Mutating an antibody Fv against a DUF4279 domain-containing protein

The binder covers a patch of loops, helices and a short acidic stretch of strand on its target, a DUF4279 domain-containing protein from unclassified Acidobacteriota.

Target: MSCVLRAIGTSFDVDAFLKDSELKADPAFHRGEPKLPGRSEGPKRAASGFNVGVGEADSDDLAAQIRDATEFLNEHEDELRRLASFPGVEEVCLDFVIRRQDVAAQSDLFPADLLWRAGALDIDLVVTHVTIAEEVH

Starting Fv: VH: EVQLQESGPSLVKPSQTLSLTCSVTGVSIDDGYWNWIRKFPGNKFEYMGYIYLNGATIYNPSLKSRISFTRDTSKNQFYLKLNSVTTEDTATYYCAIGWLSIWGAGTTVTVSS VL: DVVMTQSPVSLPVSLGDQASISCRSSQSLDRGLVPPKLHWFLQKPGQSPKLLIYKVSLRASGVPDRFSGSGSGTDFTFKISRVEAEDLGVYFCFQETFYPSTFGGGTKLEIK

In silico complex, binder last:
Amino acid sequence: MSCVLRAIGTSFDVDAFLKDSELKADPAFHRGEPKLPGRSEGPKRAASGFNVGVGEADSDDLAAQIRDATEFLNEHEDELRRLASFPGVEEVCLDFVIRRQDVAAQSDLFPADLLWRAGALDIDLVVTHVTIAEEVH
Amino acid sequence: EVQLQESGPSLVKPSQTLSLTCSVTGVSIDDGYWNWIRKFPGNKFEYMGYIYLNGATIYNPSLKSRISFTRDTSKNQFYLKLNSVTTEDTATYYCAIGWLSIWGAGTTVTVSS
Amino acid sequence: DVVMTQSPVSLPVSLGDQASISCRSSQSLDRGLVPPKLHWFLQKPGQSPKLLIYKVSLRASGVPDRFSGSGSGTDFTFKISRVEAEDLGVYFCFQETFYPSTFGGGTKLEIK
Repeated sequence: MSCVLRAIGTSFDVDAFLKDSELKADPAFHRGEPKLPGRSEGPKRAASGFNVGVGEADSDDLAAQIRDATEFLNEHEDELRRLASFPGVEEVCLDFVIRRQDVAAQSDLFPADLLWRAGALDIDLVVTHVTIAEEVH
Repeated sequence: EVQLQESGPSLVKPSQTLSLTCSVTGVSIDDGYWNWIRKFPGNKFEYMGYIYLNGATIYNPSLKSRISFTRDTSKNQFYLKLNSVTTEDTATYYCAIGWLSIWGAGTTVTVSS
Repeated sequence: DVVMTQSPVSLPVSLGDQASISCRSSQSLDRGLVPPKLHWFLQKPGQSPKLLIYKVSLRASGVPDRFSGSGSGTDFTFKISRVEAEDLGVYFCFQETFYPSTFGGGTKLEIK
């Protein structure tokens, strides 16, 4: 459960993008394919896209997730610019995973440096709050 | 093949709530994001907002006090409710997927006594 | 809200002419490193809008190369190099760089 970069688009040729990409998608998915592997009658993907892990930090270490994401944006700036201009890409986001704490108020800091870098690349920030029993796929 | 189809009343009285349905085939509405747009007489479009893949909703601030979106993933439908309508809400209402790459056919709603 | 102003409101042409439509935003749509989310649609009578150009200059799937887009900052242009009868209708620009997303007022492309 670490931060991921996700790209999606209803007309995104994800395979064409990934063919020459330094990004290691896990997994790529395609519009119209079953959301549940091996089930042809189940719900179908509404968009094509991919996820790629930006680091190894987990839900207990948001500060490390933020450092990993910031470094990822710096290291892959050219590739992310290619992604943003690639035919059919509709959304690119960083999805951070935050464990909900049993407290009256929980504050989590996102530094201005990350916000500037993500904004310059038109990358949204998504925050996914999980509980102890949360499963991710 | 992805298809979207709007349905609902063609005539609504002032002060009532307008309720519209977008029926989706070919893909699941719990993936991607799903928009409502309306076109007024005179070729003026207004973006109304969307439902994100996790069910979160984002509304145009001009409509925020009157509008709500919901969905039923088991029926693969998403819905628009617009409260307290006036004649100025007379428009053709469209649903669309993503960044408006595929649109429904539109349904015309007249608000009149 | 970001106001999108299109000109002209009506553009009469002869078939085979070049057509040019302007869209101006009330504030810069620049994002720094990537193209802004500025799109162009065509709506023909009795039809739903069709996406032609997205992110300033990228043609949507199946859109002929006689259609093009350009611009930056506050000024954006849509062009048809050689107008055909199937191109007639109302063209709209649309921005989603700033929330709420907003449309231009439309430009009707019609025969002289």

All structures and binding changes are computed predictions, not measurements. H: and L: mark the binder's heavy and light chains, target residues have no prefix, and numbering is sequential along each chain. Each design is built on the reference, the best so far, and its mutations carry forward only if it improves on it.

1. Alanine goes in place of L:Leu33, which reaches from CDR-L1 to Glu77, Arg81, Ala120 and Leu121. Following this mutation, the Fv is predicted to bind more weakly. Alanine touches only Arg81, the backbone hydrogen bond with Ala120 disappears, and L:Val34 loses Arg81. A larger side chain probably seats the loop against these helices.

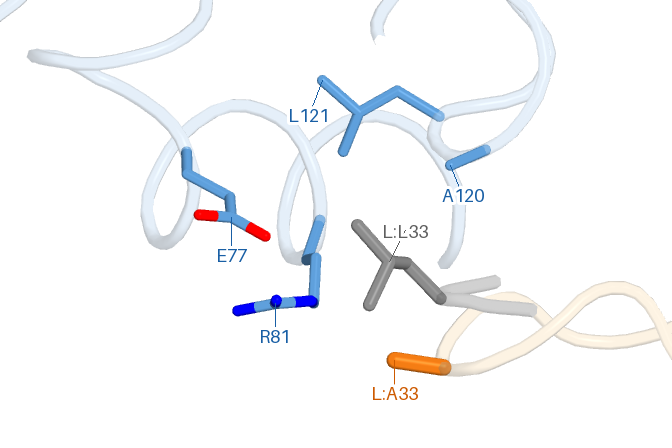
Alanine (orange) in place of L:Leu33 (gray), with target Glu77, Arg81, Ala120 and Leu121 (blue). Each close-up shows one of several predicted models, with close polar atoms joined by dashes; the description keeps to bonds found in a majority of the models.

2. Serine goes in place of both H:Asp31 and H:Ile97, and glutamate in place of H:Tyr33. The aspartate contacts Arg45 and Ala46, the isoleucine meets Thr10, and the tyrosine grazes Glu90. Predicted annotation: strongly affinity-reducing. The model cannot place this binder reliably, so contacts offer no explanation.

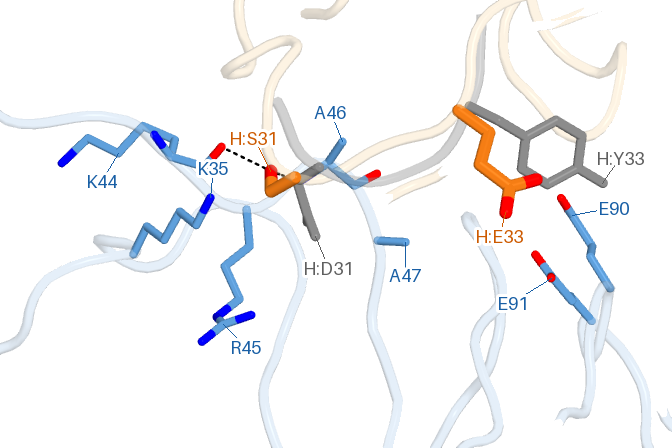
Serine for H:Asp31 and glutamate for H:Tyr33, with Arg45, Ala46, Glu90 and Glu91.

3. Glycine goes in place of framework L:Tyr54, which lies against Pro87 and hydrogen-bonds to the Gly88 backbone. The computed effect is favorable for binding, making this the reference. Glycine makes no lasting contact, but H:Ser28 gains a bond to the Lys44 backbone and H:Asp31 reaches Lys35. Removing the ring may let the Fv settle differently.

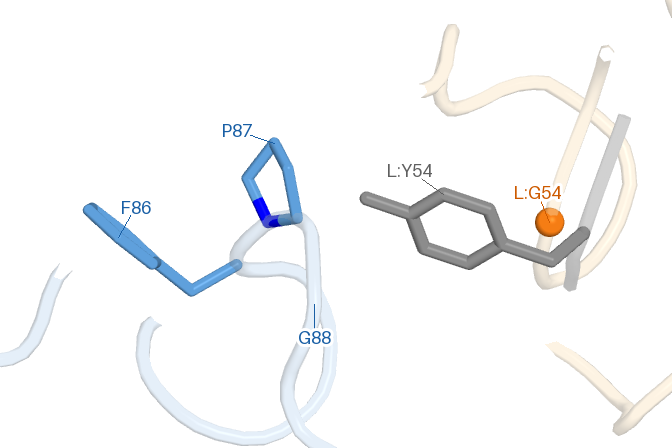
Glycine for L:Tyr54, with Phe86, Pro87 and Gly88.

4. This design has phenylalanine in place of H:Gly26, arginine in place of H:Tyr33 and aspartate in place of H:Trp99. The glycine skims Gly32 and Lys44, the tyrosine now bonds to Glu91, and the tryptophan rests on Glu90. The design is predicted to rank above the reference and replaces it. H:Asp99 bonds to Glu90 through its backbone despite their like charges, and L:Lys37 trades Asp122 for the Glu90 backbone. The other new side chains hardly engage. Bonding around Glu90 may help, though no mutation is isolated.

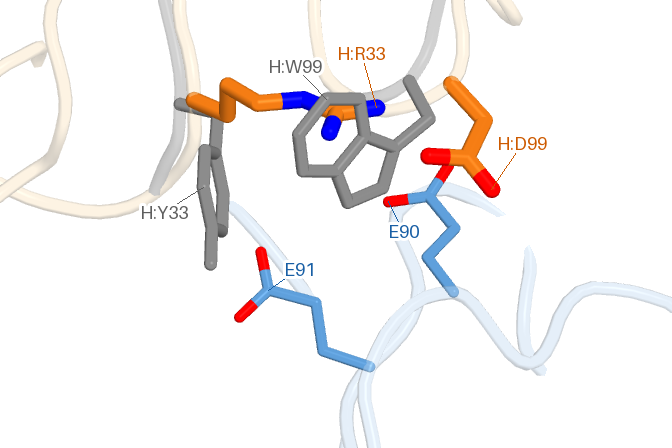
Aspartate for H:Trp99 and arginine for H:Tyr33, with Glu90 and Glu91.

5. Tyrosine goes in place of H:Asp31, isoleucine in place of L:Leu33 and histidine in place of L:Lys37. The originals bond to the backbones of Ala46, Ala120 and Glu90, respectively. With these introduced, predicted affinity falls. Isoleucine keeps leucine's contacts, while tyrosine moves to Ile8 and histidine to Asp122. Losing the bonds to Ala46 and Glu90 is a plausible cost.

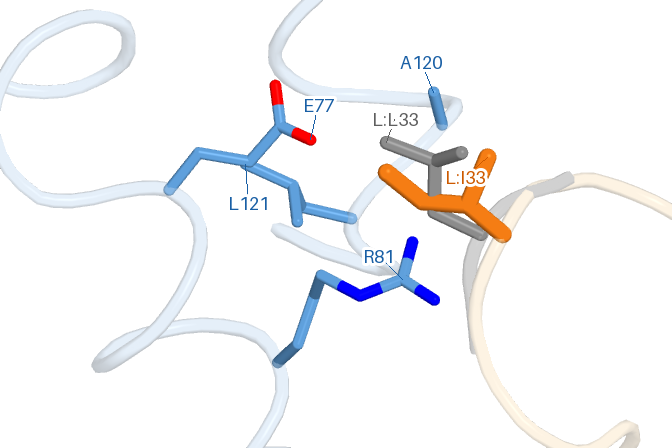
Isoleucine for L:Leu33, with Glu77, Arg81, Ala120 and Leu121.

6. Serine goes in place of H:Val27, which nestles among Arg31, Arg45 and Ala46 from CDR-H1. The model suggests this greatly hinders recognition. Serine keeps only Ala46, H:Val2 loses Arg31, and H:Asp99 loses its bond to Glu90. Valine's nonpolar branches probably suit the arginines' hydrocarbon stems better than a hydroxyl does.

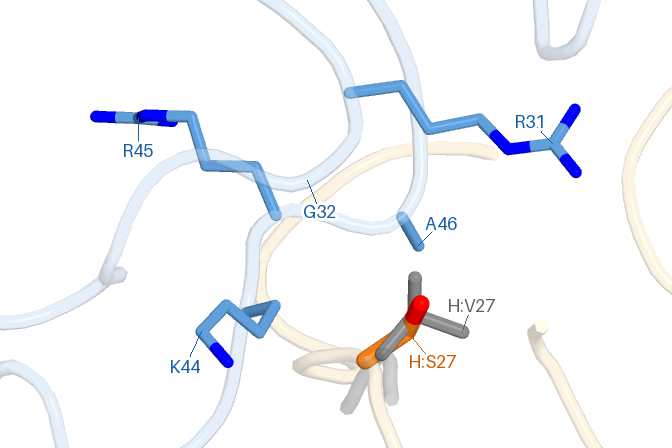
Serine for H:Val27, with Arg31, Arg45 and Ala46.

7. Histidine goes in place of H:Asp31, valine in place of L:Leu33 and serine in place of L:Leu58. The originals touch Ala46, the helical patch and Ser85, respectively. Following these mutations, predicted binding is much weaker. Histidine stays near Ala46 without the hydrogen bond, valine misses Glu77, and serine bonds to the Ser85 backbone. The first two changes may loosen both CDR1 loops.

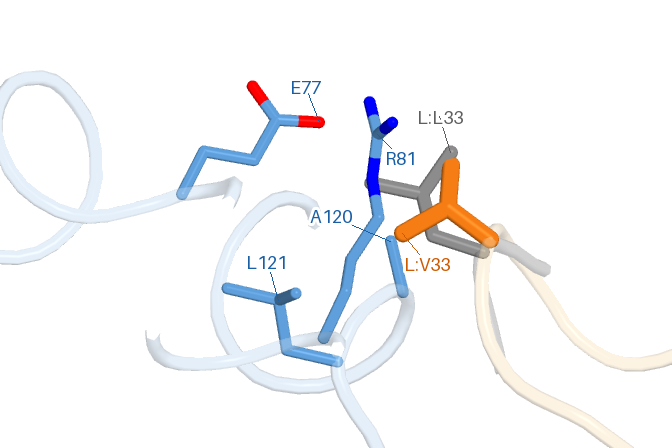
Valine for L:Leu33, with Glu77, Arg81, Ala120 and Leu121.

8. Glutamate goes in place of H:Ser28, which lies along Pro43 and Lys44. Predicted annotation: affinity-reducing. The main-chain bond with Lys44 survives, but the side-chain bond to that backbone goes, probably because glutamate cannot donate a hydrogen bond as serine does.

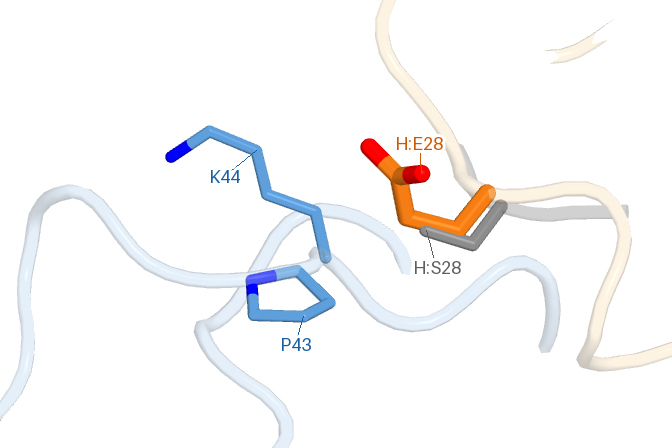
Glutamate for H:Ser28, with Pro43 and Lys44.

9. This design has threonine in place of H:Ser101, leucine in place of L:Arg59, glutamine in place of L:Glu96 and tyrosine in place of L:Phe98. The serine bonds to Glu90, the arginine brushes Pro87, and the CDR-L3 pair has no stable contact. The computed effect is favorable for binding, and this becomes the reference. Threonine keeps Glu90 and adds Thr10, while H:Arg33 forms a salt bridge with Glu91. Both gains may contribute, but the mutations share the credit.

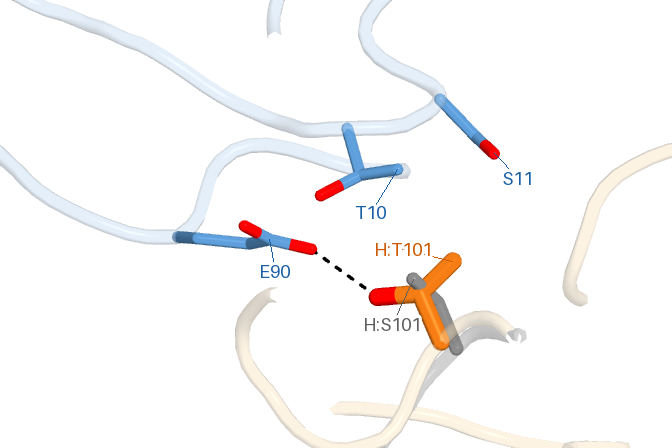
Threonine for H:Ser101, with Thr10, Ser11 and Glu90.

10. Threonine goes in place of L:Pro35, arginine in place of L:Leu59, methionine in place of L:Gln96 and glycine in place of L:Ser101. Only the proline, against Ser85, makes appreciable contact. The design is expected to rank below the reference. Threonine hydrogen-bonds to Ser85, but L:Leu58 loses that residue and H:Val27 loses Arg31. Proline's rigidity may help shape CDR-L1.

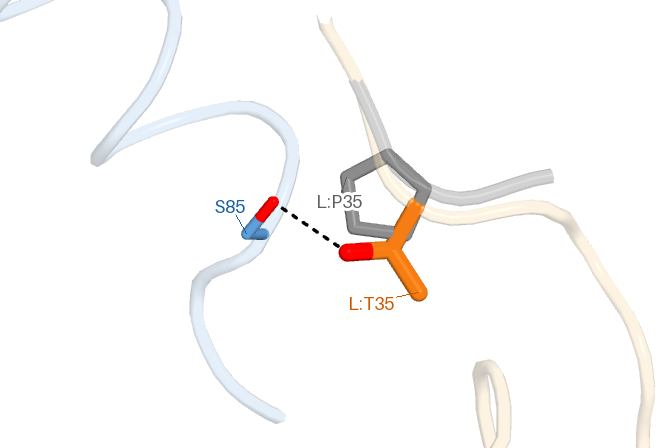
Threonine for L:Pro35, with Ser85.

11. Arginine goes in place of L:Lys37, which bonds to the Glu90 backbone. With it introduced, predicted affinity holds about steady, and the reference stays. Arginine keeps the bond and bridges to Asp122, a gain perhaps offset as H:Ile97 leaves Ala46 and L:Leu58 leaves Pro87.

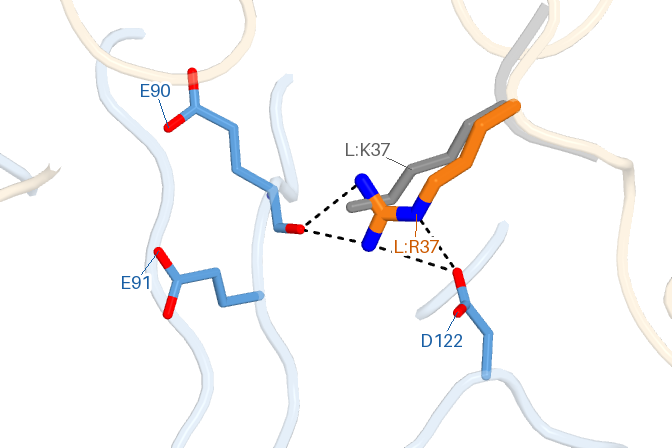
Arginine for L:Lys37, with Glu90, Glu91 and Asp122.

12. This design has proline in place of H:Ile97 (touching Thr10 and Ala46), leucine in place of H:Asp99 (Glu90), threonine in place of L:Val34 (Arg81, Ala84, Leu121, Asp122) and glutamate in place of L:Leu58 (Ser85, Pro87). The model suggests these severely hinder recognition. Leucine retains Glu90, but proline disengages, threonine loses Arg81, and glutamate only skims the surface. Lost nonpolar contact is the likely cost.

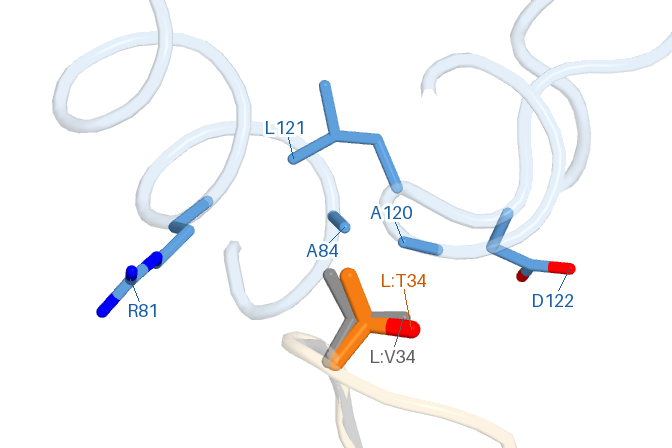
Threonine for L:Val34, with Arg81, Ala84, Leu121 and Asp122.

13. Arginine goes in place of H:Gly32 (grazing Ala46), phenylalanine in place of H:Tyr52 (bonded to Glu91), threonine in place of H:Asp99 (on Glu90) and tyrosine in place of L:Leu33 (on the helices). Following these mutations, predicted binding is weaker. Arginine bridges to Glu90 and Glu91, threonine bonds to Glu90, and tyrosine adds Trp116, but phenylalanine shifts to Val126. Losing the H:Tyr52 bond, along with contacts at H:Val27 and H:Ser28, may outweigh the gains.

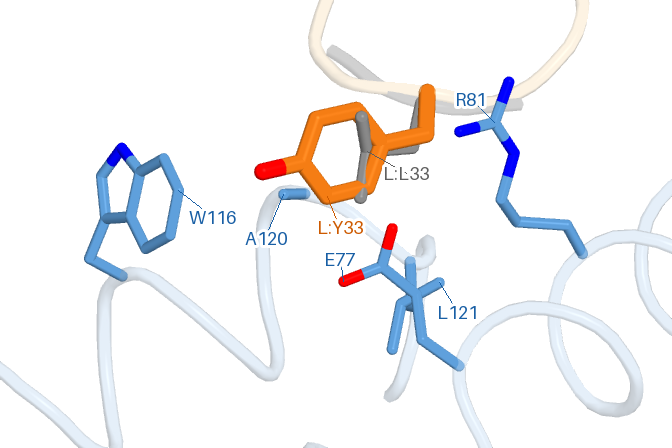
Tyrosine for L:Leu33, with Glu77, Arg81, Trp116, Ala120 and Leu121.

14. Proline goes in place of H:Val27 (against Arg31, Arg45 and Ala46), tyrosine in place of H:Asp31 (Lys35, Ala46) and arginine in place of H:Thr101 (Thr10, Glu90). Predicted annotation: strongly affinity-reducing. Arginine pairs with Glu90, but proline loses both target arginines, and tyrosine reaches Ile8 and Phe29 without bonding to Ala46. CDR-H1 probably fits less well.

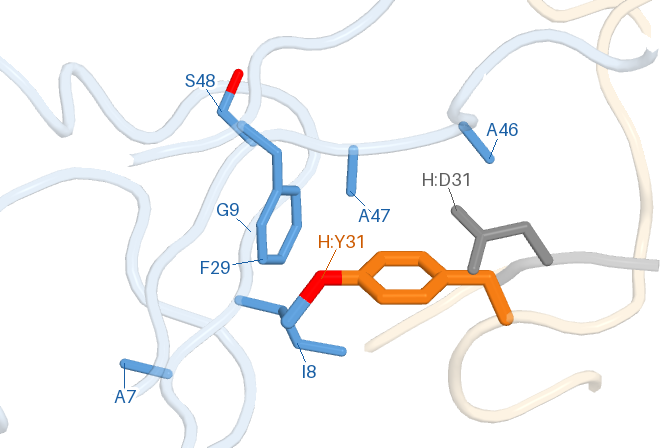
Tyrosine for H:Asp31, with Ile8, Phe29 and Ala46.

15. This design has isoleucine in place of H:Phe26, asparagine in place of H:Asp31, alanine in place of H:Gly98 and leucine in place of L:Arg31. The aspartate bonds to Ala46, the arginine bridges to Asp122, and the others make glancing contact. The computed effect is very unfavorable for binding. Asparagine keeps the Ala46 bond, isoleucine and alanine stay peripheral, and leucine meets Asp122 without a countercharge. The lost salt bridge may matter, as may looser CDR-H3 contact with Thr10 and Ala46.

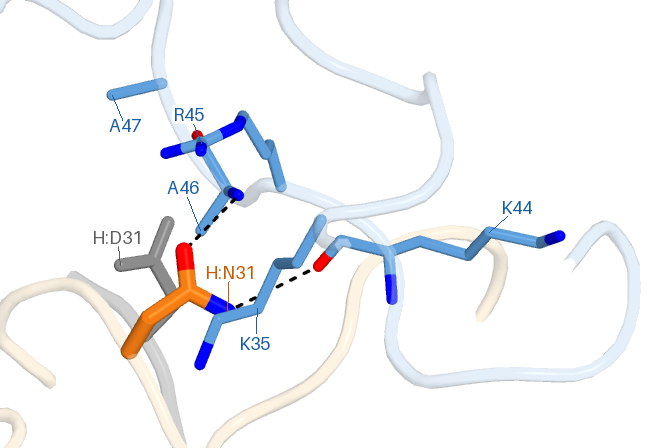
Asparagine for H:Asp31, with Lys44, Arg45 and Ala46.

16. Phenylalanine goes in place of H:Asp99 (on Glu90), isoleucine in place of L:Leu33 (on the helices) and asparagine in place of L:Leu58 (on Ser85 and Pro87). The design is expected to rank alongside the reference, which stays. Phenylalanine keeps the backbone bond to Glu90, isoleucine fills the helical patch, and asparagine bonds to the Ser85 backbone. Largely preserved contacts probably explain the tie.

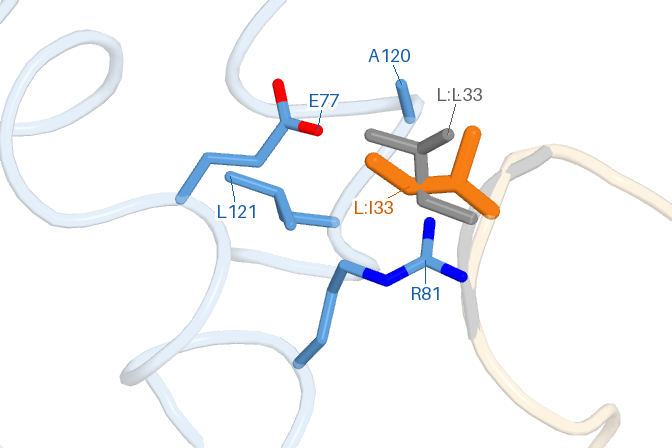
Isoleucine for L:Leu33, with Glu77, Arg81, Ala120 and Leu121.

Design 9, which also carries the mutations of designs 3 and 4, is best overall and is predicted to bind far better than the start.

Final Fv: VH: EVQLQESGPSLVKPSQTLSLTCSVTFVSIDDGRWNWIRKFPGNKFEYMGYIYLNGATIYNPSLKSRISFTRDTSKNQFYLKLNSVTTEDTATYYCAIGDLTIWGAGTTVTVSS VL: DVVMTQSPVSLPVSLGDQASISCRSSQSLDRGLVPPKLHWFLQKPGQSPKLLIGKVSLLASGVPDRFSGSGSGTDFTFKISRVEAEDLGVYFCFQQTYYPSTFGGGTKLEIK

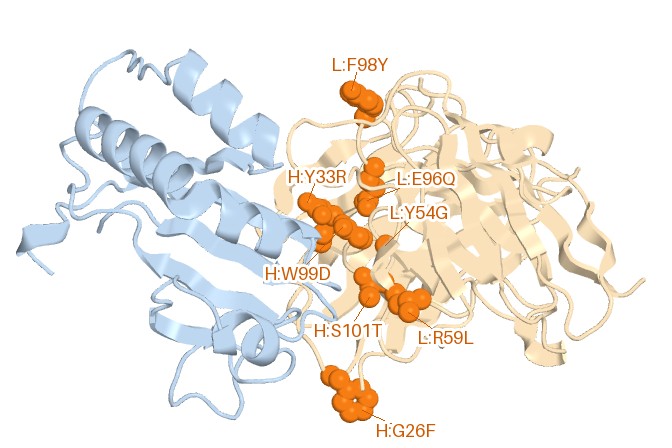
The final complex, with the target pale blue, the binder pale orange and mutated side chains as orange spheres.

Along the target's basic loops, the predictions favor nonpolar valine at H:27 and a small hydrogen-bond donor at H:28. On the helices they favor leucine, or perhaps isoleucine, at L:33. Single mutations support all three positions, as well as glycine over tyrosine at L:54 and either lysine or arginine at L:37.

Combined mutations give less certain support to aspartate at H:31, nonpolar side chains at H:97 and L:34, and partners for the target's acids: H:Thr101 for Glu90, H:Arg33 and H:Tyr52 for Glu91, and L:Arg31 for Asp122. H:99 bonds through its backbone and appears tolerant of different side chains. The predictions disfavor shrinking L:33, placing serine at H:27, and adding salt bridges at the expense of a close CDR-H1 fit.